# An Antibody on a DP-EP Family Protein: Substitutions at the Interface, One Design at a Time

The antibody covered a mixed, partly greasy stretch of the target, a DP-EP family protein from an unclassified Pseudoalteromonas, along with parts of the neighboring strands and loops. Polar and charged side chains dotted the edges of that surface, and exposed backbone offered places to hydrogen bond.

Target sequence: MTTVDNNQLIKFSVNVTINENDEAVFKYTENGHEVSGGGEVTVPNTHGVYTLDEETLKRGFYFVGAELSGPIVEDFSFKIINGGQSIVVVDSNKNAGDLCLQFIVAIPTIQKYISADPQVRNEPR

Starting antibody, heavy and light variable domains: VH: EVQLQQSGPELVKPGASVKMSCKASGYTSTVGIIHWNKQSHGKSLEWIGYIVSSIGRTGYNHKFKGKATLTVDKSSSTAYMDVRTLTSEDSAVYYCGRPYGIDGFYWGQGTTLTVSS VL: DVLMTQTPLSLPVSLGDQASISCRSSQTLLFDKGNYLLEWYLQKPGQSPKLLIYKASNRASGVPDRFSGSGSGTDFTLKISRVEAEDLGVYYCFQRVQLPTTFGGGTKLEIK

Predicted complex (target, then binder):
């Protein structure tokens, strides 16, 4: 078997709302179903594409970055695309372990907000 | 608490360009948003645009696109605005401002630009 | 663009008078959950705007309690219960619900 295409692509739709405590609440959808936005990764060079949904874009949000924490940070990189409407996260999946991936979004007239999630676990094979 | 210190007044001739600055103190550069506004004598403030300091993303009022250019130096926490091809209509006080959540803006003290022959 | 209409444009008063300034927006300033992103500023000659009221009704730190803001939707009011000399200047309402952010045309509070 040839090395399977290592560019597994997972697409998420992201909804961001602001709660009563001025905190951002992130919800992730894959194929119309609410999901965690993360999970277990077993494929090398997995690409997660997170795209703000129309409702979130109308609220004025856009991605400005991400913060990565945990023992496997070096497996991850990201790039903002489509003028901040999407962020692409690339996970090499070279090292086993856990990562907290926190997205940073902004509304220009208000401030930046940071997500509490998702969590990603790498299980290289 | 954020404080915004703007560069001093400018007296320039028509046709020239000017670059003014807005320096933040007490502010980290991971993500910051600086807005610019123009206030002509006797009028209210008019929005020019914004810049996100961490990534250099800008948004402009279409009325000022091509007239004003926003940049940032992340290492010094300083935002800049270049205003080109100056005419007397560009004479104004220019303010930088930074949003503070839904609770308001912090405003700089203003930079007075006088365009006179 | 959100149009912001202030009335009156000029408000002559005697010291000690009550003053009332109206601001009307061309569309709702509701951001979320009852938060209206409507601010009131006072600008004195040669100075930057000073925040008085945020979220339509909240006084900024250090602002005397003779200032009060009210309203919702598209109609907002700033009141000064007893005008003092330090209150003279130009008052602006300001929306930042959407870009471009916009100010009202101003209300000059001045001595009769």
């Amino acid at each position: 078997m040839t090395t399977v295409d290592n560019n597994q692509l997972i697409k998420f739709s992201v909804n961001v709302t602001i709660n009563e405590n001025d905190e951002a609440v992130f919800k992730y959808t894959e194929n119309g179903h609410e999901v965690s936005g993360g999970g277990e990764v077993t494929v090398p060079n997995t690409h997660g594409v997170y795209t703000l949904d129309e409702e979130t874009l109308k609220r004025g949000f856009y991605f400005v970055g991400a913060e990565l924490s945990g023992p496997i940070v070096e497996d991850f990189s990201f790039k903002i695309i489509n003028g901040g409407q999407s962020i692409v996260v690339v996970d090499s999946n070279k090292n086993a372990g856990d990562l907290c991936l926190q997205f940073i979004v902004a509304i220009p007239t208000i401030q930046k907000y940071i997500s509490a999630d998702p969590q990603v676990r790498n299980e290289p094979r | 608490e954020v404080q915004l210190q703007q560069s001093g007044p400018e007296l320039v001739k028509p046709g020239a360009s000017v670059k003014m600055s807005c320096k933040a103190s007490g502010y980290t550069s991971t993500v910051g948003i600086i807005h610019w506004n123009k206030q002509s004598h006797g009028k209210s403030l008019e929005w020019i645009g914004y810049i996100v300091s961490s990534i250099g993303r800008t948004g402009y009022n279409h009325k000022f696109k091509g007239k004003a250019t926003l940049t940032v130096d992340k290492s010094s926490s300083t935002a800049y605005m270049d205003v080109r091809t100056l005419t007397s209509e560009d004479s104004a006080v220019y303010y930088c401002g930074r949003p503070y959540g839904i609770d308001g803006f912090y405003w700089g003290q203003g930079t007075t630009l006088t365009v006179s022959s | 663009d959100v149009l912001m209409t202030q009335t009156p444009l000029s408000l002559p008063v005697s010291l000690g008078d009550q003053a009332s300034i109206s601001c009307r927006s061309s569309q709702t300033l509701l951001f979320d959950k009852g938060n209206y992103l409507l601010e009131w500023y006072l600008q004195k000659p040669g100075q930057s705007p000073k925040l008085l009221i945020y979220k339509a009704s909240n006084r900024a730190s250090g602002v005397p309690d003779r200032f009060s803001g009210s309203g919702s939707g598209t109609d907002f009011t700033l009141k000064i219960s007893r005008v003092e000399a330090e209150d003279l200047g130009v008052y602006y309402c300001f929306q930042r619900v959407q870009l471009p952010t916009t100010f009202g045309g101003g209300t000059k509070l001045e001595i009769k």

Residues were numbered sequentially along each chain, not by an antibody scheme. Every structure and outcome below was computed, not measured, so experiments might disagree.

The central stretch of the target ran from Pro108 and Thr109, in a loop, into a strand with Ile110, Gln111 and Lys112. Around it lay target Tyr62 and Val64, Gly83 in another loop, and a patch from Ile18 to Asp22. In the starting antibody, heavy CDR-H1 and CDR-H2 sat over Pro108 and Tyr62, while CDR-H3 and the light chain covered Thr109 and Ile110. Each design below was compared with the parent, the best design up to that point.

## Light Asp32 to Gly

Light Asp32, in CDR-L1, only grazed the target's Ile18. Glycine removed its side chain and its charge. The substitution was predicted to improve binding, and this design became the parent. Gly32 made no lasting contact itself. Elsewhere, heavy Val52 now packed against target Val64, heavy Ser54 hydrogen bonded to that residue's backbone, and heavy Arg57 hydrogen bonded to target Tyr62. One possible reason is that a charged acid gained little beside a greasy isoleucine.

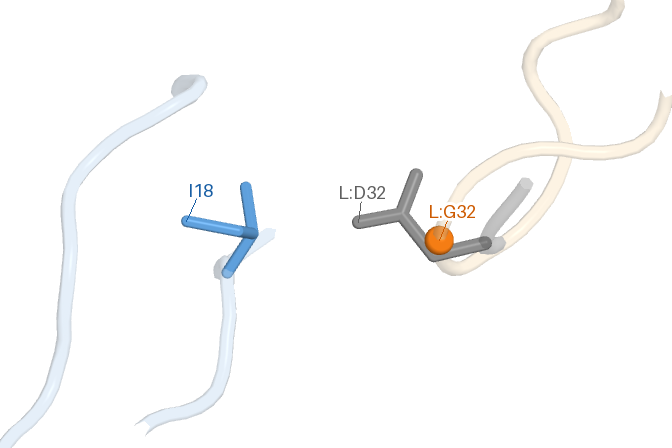
Light Asp32 to Gly near target Ile18, with the old side chain in gray, the new residue in orange and the target in blue. Here and below, any dashes link polar atoms that lie close in one sampled model; the text counts only contacts that most of the models share.

## Heavy Ile33 to Trp

Heavy Ile33, in CDR-H1, packed against target Pro108 and Gln111. Tryptophan offered a much larger aromatic surface. In terms of binding the target, the substitution was predicted to make the antibody inferior to the parent, which was kept. Trp33 actually touched more, reaching target Ala106, Ile110 and Lys112 and hydrogen bonding to the backbone of Pro108. But heavy Val52 and Ser54 lost their contacts with target Val64, perhaps because the bulky ring disturbed its neighbors.

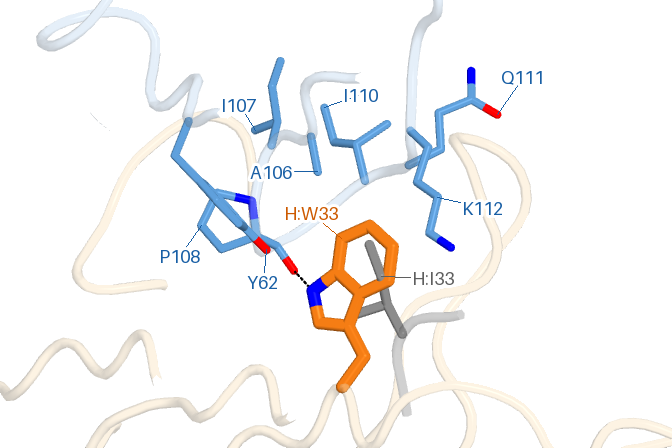
Heavy Ile33 to Trp, with target Pro108, Gln111 and Lys112 among the residues drawn.

## Heavy Ile33 to Leu with heavy Tyr50 to Gly

This pair kept a greasy side chain at heavy 33 but stripped the ring from heavy Tyr50, in CDR-H2. Both original residues packed on target Pro108, and Ile33 also met Gln111. Binding after the two substitutions was predicted to be much weaker, and the parent stayed. The model found no placement reliable enough to read contacts from. Losing the aromatic ring may have hurt, but this design could not separate the two changes.

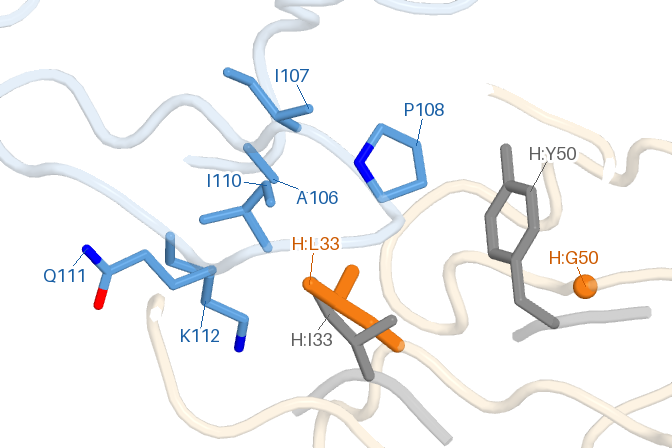
Heavy Ile33 to Leu and Tyr50 to Gly, with target Pro108 and Gln111 among the residues drawn.

## Heavy His35 to Ala

The side chain of heavy His35, in CDR-H1, hydrogen bonded to the backbone of target Pro108 and packed on Thr109. Alanine has no polar group to make that bond and is much smaller. The substitution was predicted to impair binding, so the parent was unchanged. Ala35 held no steady contact, and the heavy Val52 and Ser54 contacts with target Val64 disappeared too. Light Phe31 and Thr101 gained packing on target Ile18 and Thr109, apparently without making up for the lost polar group.

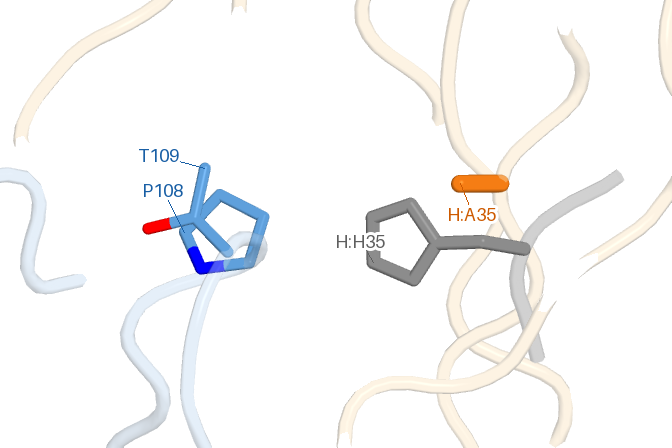
Heavy His35 to Ala beside target Pro108 and Thr109.

## Heavy Val31 to Asp with light Leu37 to Ser

Heavy Val31, in CDR-H1, had no steady partner in the parent, though it had packed on the target's basic Lys112 in the starting antibody. Light Leu37, in CDR-L1, lightly touched target Ile110. In terms of binding the target, the pair was predicted to make the antibody superior to the parent, and it took over that role. Asp31 now lightly touched Lys112, where opposite charges could plausibly help. Ser37 still only brushed Ile110. The pair left open which change mattered.

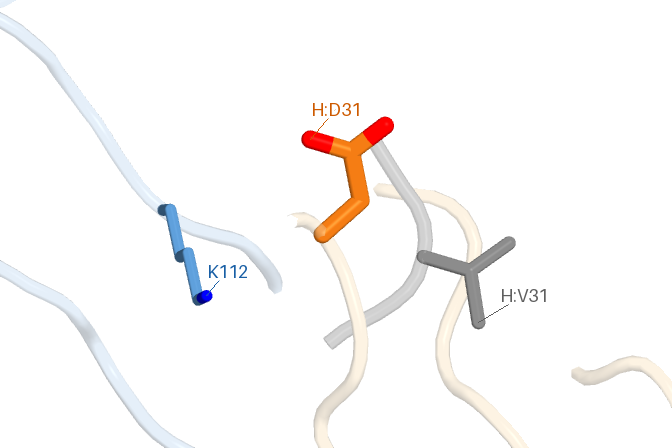
Heavy Val31 to Asp near target Lys112.

## Heavy Gly101 to Tyr, heavy Phe105 to Tyr, light Asn35 to Tyr and light Arg96 to Ser

Heavy Gly101, in CDR-H3, shared a backbone-to-backbone hydrogen bond with target Ile110. Light Arg96, in CDR-L3, bonded to target Thr109 through its own backbone, and its side chain bonded to the Thr109 backbone and packed there. Heavy Phe105 and light Asn35 made only slight contacts, with target Thr109 and Asp22. Binding after these four substitutions was predicted to be much weaker, and the parent was retained. No dependable placement emerged. Added bulk at Gly101 and the loss of arginine's long, charged side chain are both plausible causes, but neither was isolated.

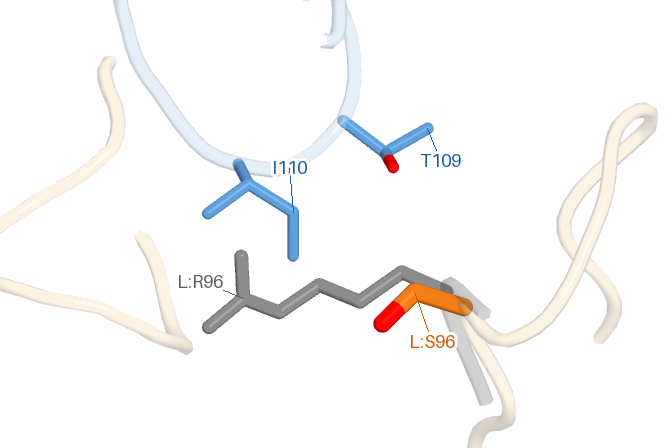
Light Arg96 to Ser near target Thr109 and Ile110, with the variant laid onto the earlier design's pose.

## Heavy Asp31 to Val

This substitution restored valine at heavy 31 while keeping light Ser37. Asp31 had lightly touched target Lys112. The change was predicted to impair binding, leaving the parent in place. Val31 made no steady contact, and heavy Ile33 lost its packing on target Gln111. This supported Asp31 as a contributor to the earlier predicted gain, since an uncharged side chain could not attract the lysine.

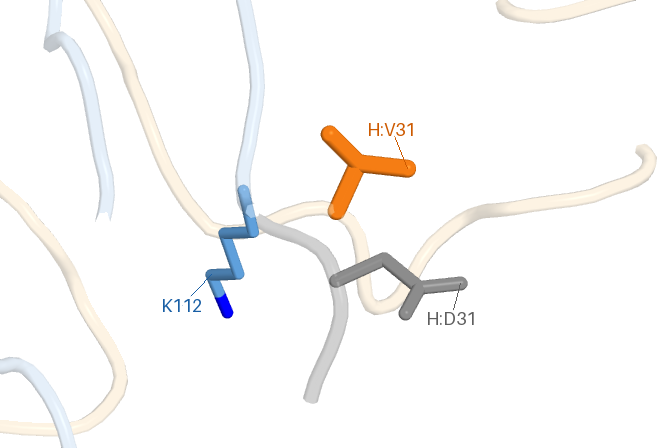
Heavy Asp31 to Val near target Lys112.

## Heavy Arg57 to Tyr with light Phe31 to Ile

Heavy Arg57, in CDR-H2, packed on target Tyr62, and its side chain hydrogen bonded to the backbone of Gly83. Light Phe31, in CDR-L1, packed on target Ile107 and Ile110. In terms of binding the target, the pair was predicted to make the antibody inferior to the parent, which remained. Tyr57 turned to target Val64 and Ile80, while Ile31 held nothing steadily. The lost arginine bond and the lost phenylalanine ring may each have contributed.

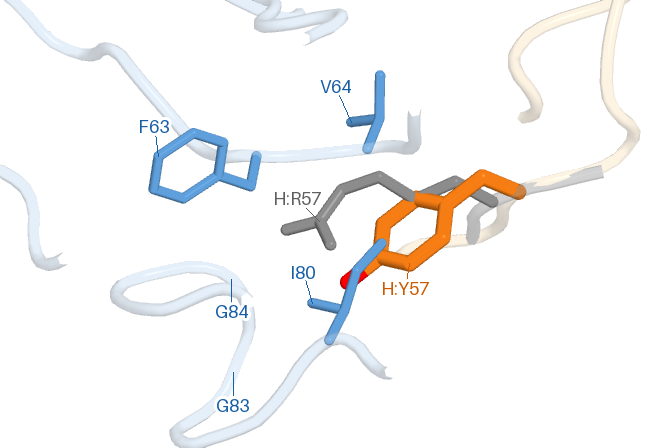
Heavy Arg57 to Tyr near target Val64, Ile80 and Gly83, with the old antibody laid onto the new pose.

## Heavy Tyr50 to Ile

Heavy Tyr50 packed on target Pro108. Isoleucine kept a greasy side chain there but gave up the ring and its hydroxyl. Binding after the substitution was predicted to be much weaker, and the parent was not replaced. Again, no trustworthy placement was available. Grease alone did not seem to substitute for an aromatic side chain against this proline.

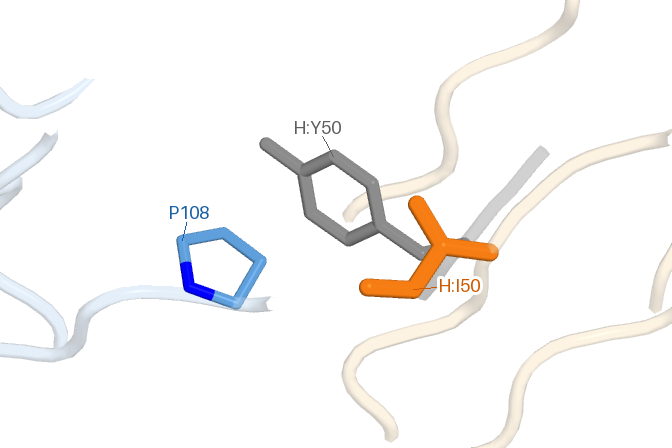
Heavy Tyr50 to Ile beside target Pro108.

## Heavy Arg57 to Gly

Here heavy Arg57 changed alone, removing the side chain that packed on target Tyr62 and bonded to the Gly83 backbone. The substitution was predicted to impair binding, and the parent held its place. Gly57 made no steady contact. Heavy His35 gained packing on target Pro108, evidently too little to compensate. The result suggested that the arginine side chain was useful in its own right.

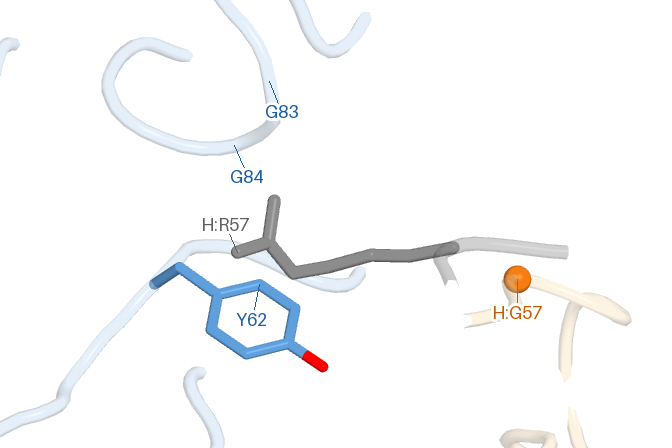
Heavy Arg57 to Gly near target Tyr62, Gly83 and Gly84.

## Heavy Val52 to Asp

Heavy Val52, in CDR-H2, packed on target Val64, a greasy match. Aspartate brought a charge and hydrogen-bonding ability. In terms of binding the target, the substitution was predicted to make the antibody superior to the parent, and it became the new one. Asp52 hydrogen bonded to and packed against target Tyr62, a polar bond that valine's side chain could not have made. Heavy Ile55 also packed on Tyr62, and light Lys33 on target Asn19 and Glu20, although heavy Ile33 lost Gln111.

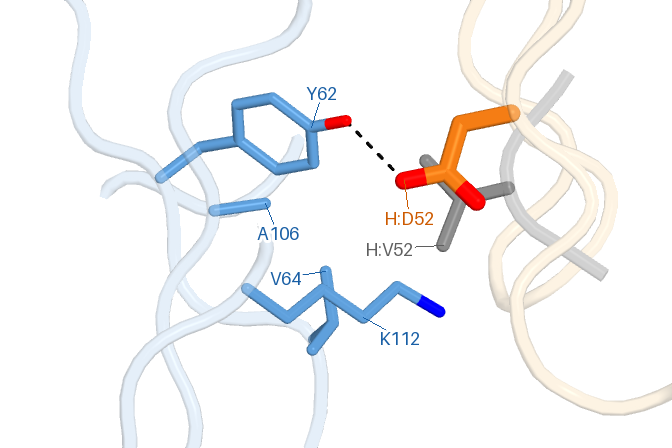
Heavy Val52 to Asp, with target Tyr62, Val64 and Lys112 among the residues drawn.

## Light Ser37 to Leu

Light Ser37 only brushed target Ile110. Leucine restored a larger, greasy side chain. The substitution was predicted to make no real difference to binding, and the parent kept Ser37. Leu37 packed on Ile110, and heavy Ile102 gained packing on target Asp22, but light Arg96 lost its packing on Ile110. The gains and losses may simply have balanced.

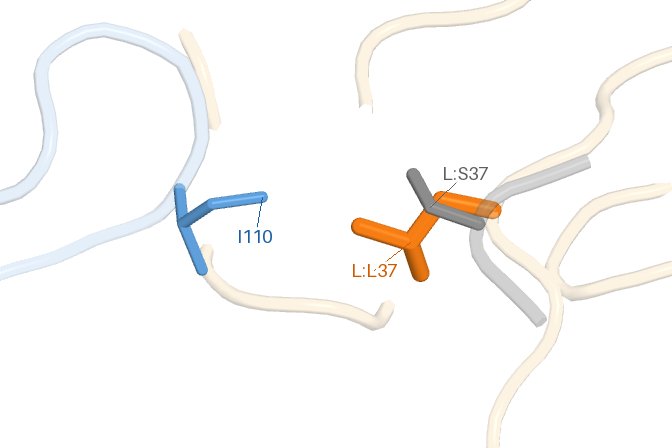
Light Ser37 to Leu beside target Ile110.

## Heavy Ile34 to Met, heavy Ser54 to Thr, heavy Gly56 to Asn and light Ser37 to Leu

Heavy Ile34 and Gly56 had no steady target contacts. Heavy Ser54, in CDR-H2, lightly touched target Val64 and Lys112, and light Ser37 brushed Ile110. Binding after these four substitutions was predicted to be stronger, and the combination became the parent. Thr54 hydrogen bonded to Lys112, and Leu37 packed on Ile110, while Met34 and Asn56 still touched nothing steadily. Leu37 alone had been on par, so the predicted gain probably needed the others, but the contacts could not divide the credit.

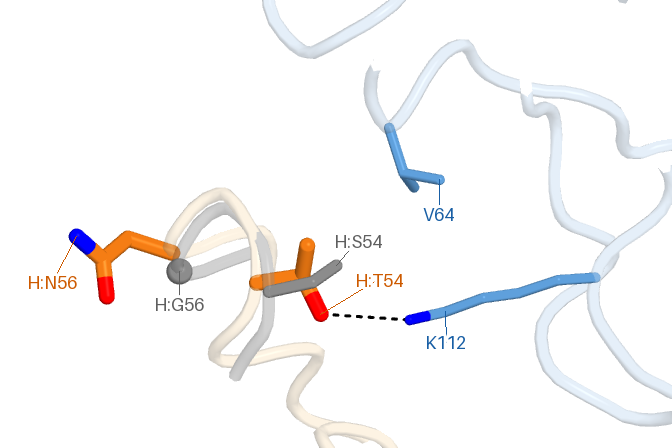
Heavy Ser54 to Thr and Gly56 to Asn near target Val64 and Lys112.

## Light Lys33 to Asp

Light Lys33, in CDR-L1, packed on target Asn19 and the acidic Glu20. Aspartate reversed its charge. The substitution was predicted to impair binding badly, so the parent stood. Asp33 only skimmed target Ile18 and Asn19, and heavy Thr30 lost its packing on Gln111. An acid facing this acidic patch was likely repelled.

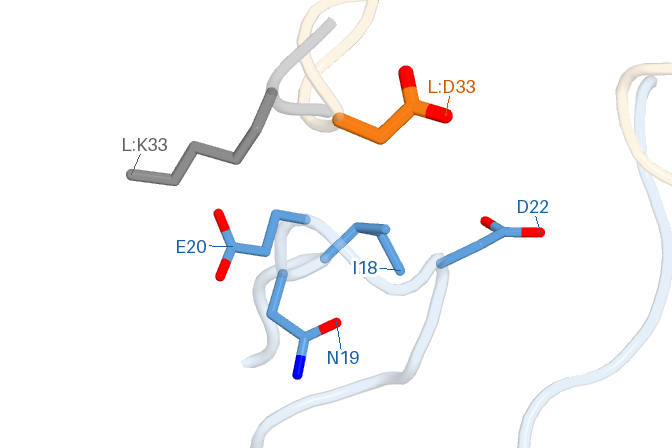
Light Lys33 to Asp near target Ile18, Asn19, Glu20 and Asp22.

## Light Lys33 to Glu

Glutamate also reversed the charge at light 33, but with a longer side chain than aspartate. In terms of binding the target, it was predicted to make the antibody far inferior to the parent, which was kept. The antibody settled in a different pose, with Glu33 lightly touching target Val64 and Phe78. The extra length did not rescue the position, consistent with charge being the problem.

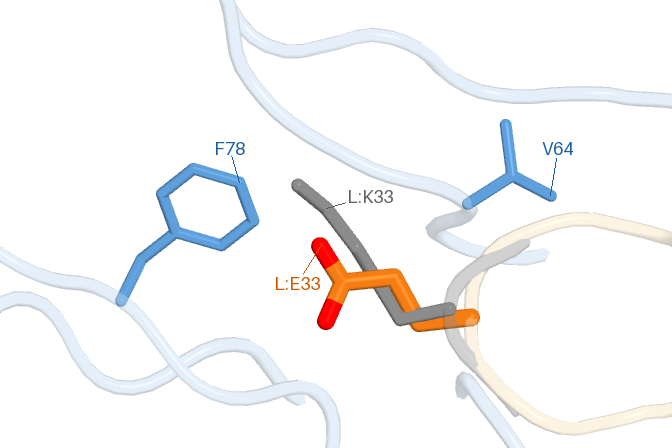
Light Lys33 to Glu near target Val64 and Phe78, with the old antibody laid onto the new pose.

## Heavy Ile33 to Leu

Now heavy Ile33, which packed on target Pro108, changed to leucine alone. Binding after the substitution was predicted to be about the same, and the parent remained. Leu33 packed on the same proline, as might be expected from two greasy side chains of equal size. This hinted that Tyr50 to Gly caused most of the damage in the earlier pair, though that parent was different.

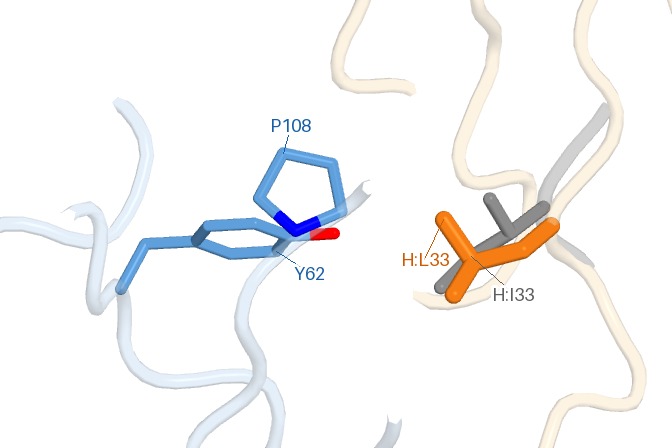
Heavy Ile33 to Leu near target Tyr62 and Pro108.

## Light Leu99 to Ala

Light Leu99, in CDR-L3, packed on target Thr109. Alanine stayed greasy but was much smaller. The substitution was predicted to impair binding severely, and the parent was unchanged. Ala99 barely met Thr109, and the whole antibody shifted to another pose. The missing bulk probably left this contact too thin.

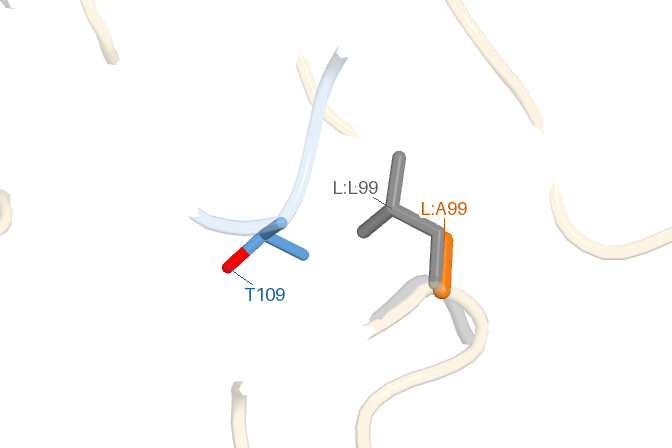
Light Leu99 to Ala near target Thr109, with the old antibody laid onto the new pose.

## The best design

The best design overall was the one that introduced heavy Met34, Thr54 and Asn56 with light Leu37, on top of light Gly32, heavy Asp31 and heavy Asp52. It was predicted to bind much more strongly than the starting antibody.

Final antibody, heavy and light variable domains: VH: EVQLQQSGPELVKPGASVKMSCKASGYTSTDGIMHWNKQSHGKSLEWIGYIDSTINRTGYNHKFKGKATLTVDKSSSTAYMDVRTLTSEDSAVYYCGRPYGIDGFYWGQGTTLTVSS VL: DVLMTQTPLSLPVSLGDQASISCRSSQTLLFGKGNYLLEWYLQKPGQSPKLLIYKASNRASGVPDRFSGSGSGTDFTLKISRVEAEDLGVYYCFQRVQLPTTFGGGTKLEIK

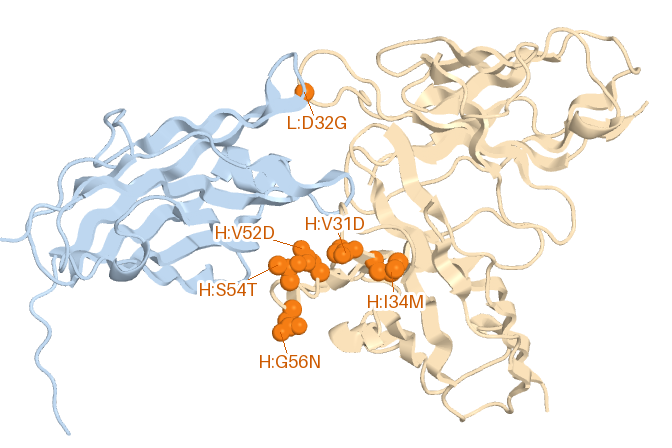
The whole final complex, with the target in pale blue, the antibody in pale orange and the side chains that differ from the start as orange spheres.

## What this target wants from a binder

Around target Pro108, the predictions favor an aromatic tyrosine at heavy 50, a medium-sized greasy residue at heavy 33 and a histidine at heavy 35 that can bond to the backbone. Isoleucine and leucine were interchangeable at heavy 33 in the predictions, but tryptophan was too much. At target Thr109, light Leu99 appears to need its bulk.

Along the polar edge, the predictions favor an acid at heavy 31 near target Lys112, an acid at heavy 52 for Tyr62, and arginine at heavy 57 for Tyr62 and the Gly83 backbone. They also favor keeping light 33 basic beside target Glu20; both acids tried there were strongly unfavorable. Light 32 was predicted to do better without its acid.

Other lessons are less certain. Heavy Thr54 may help through Lys112, but it arrived with other changes. Heavy Gly101, light Arg96 and light Phe31 make sensible contacts and seem worth keeping, though none was tested alone. Light 37 tolerated serine or leucine. Above all, more contact at one position did not guarantee stronger predicted binding: a substitution also had to leave its neighbors well placed.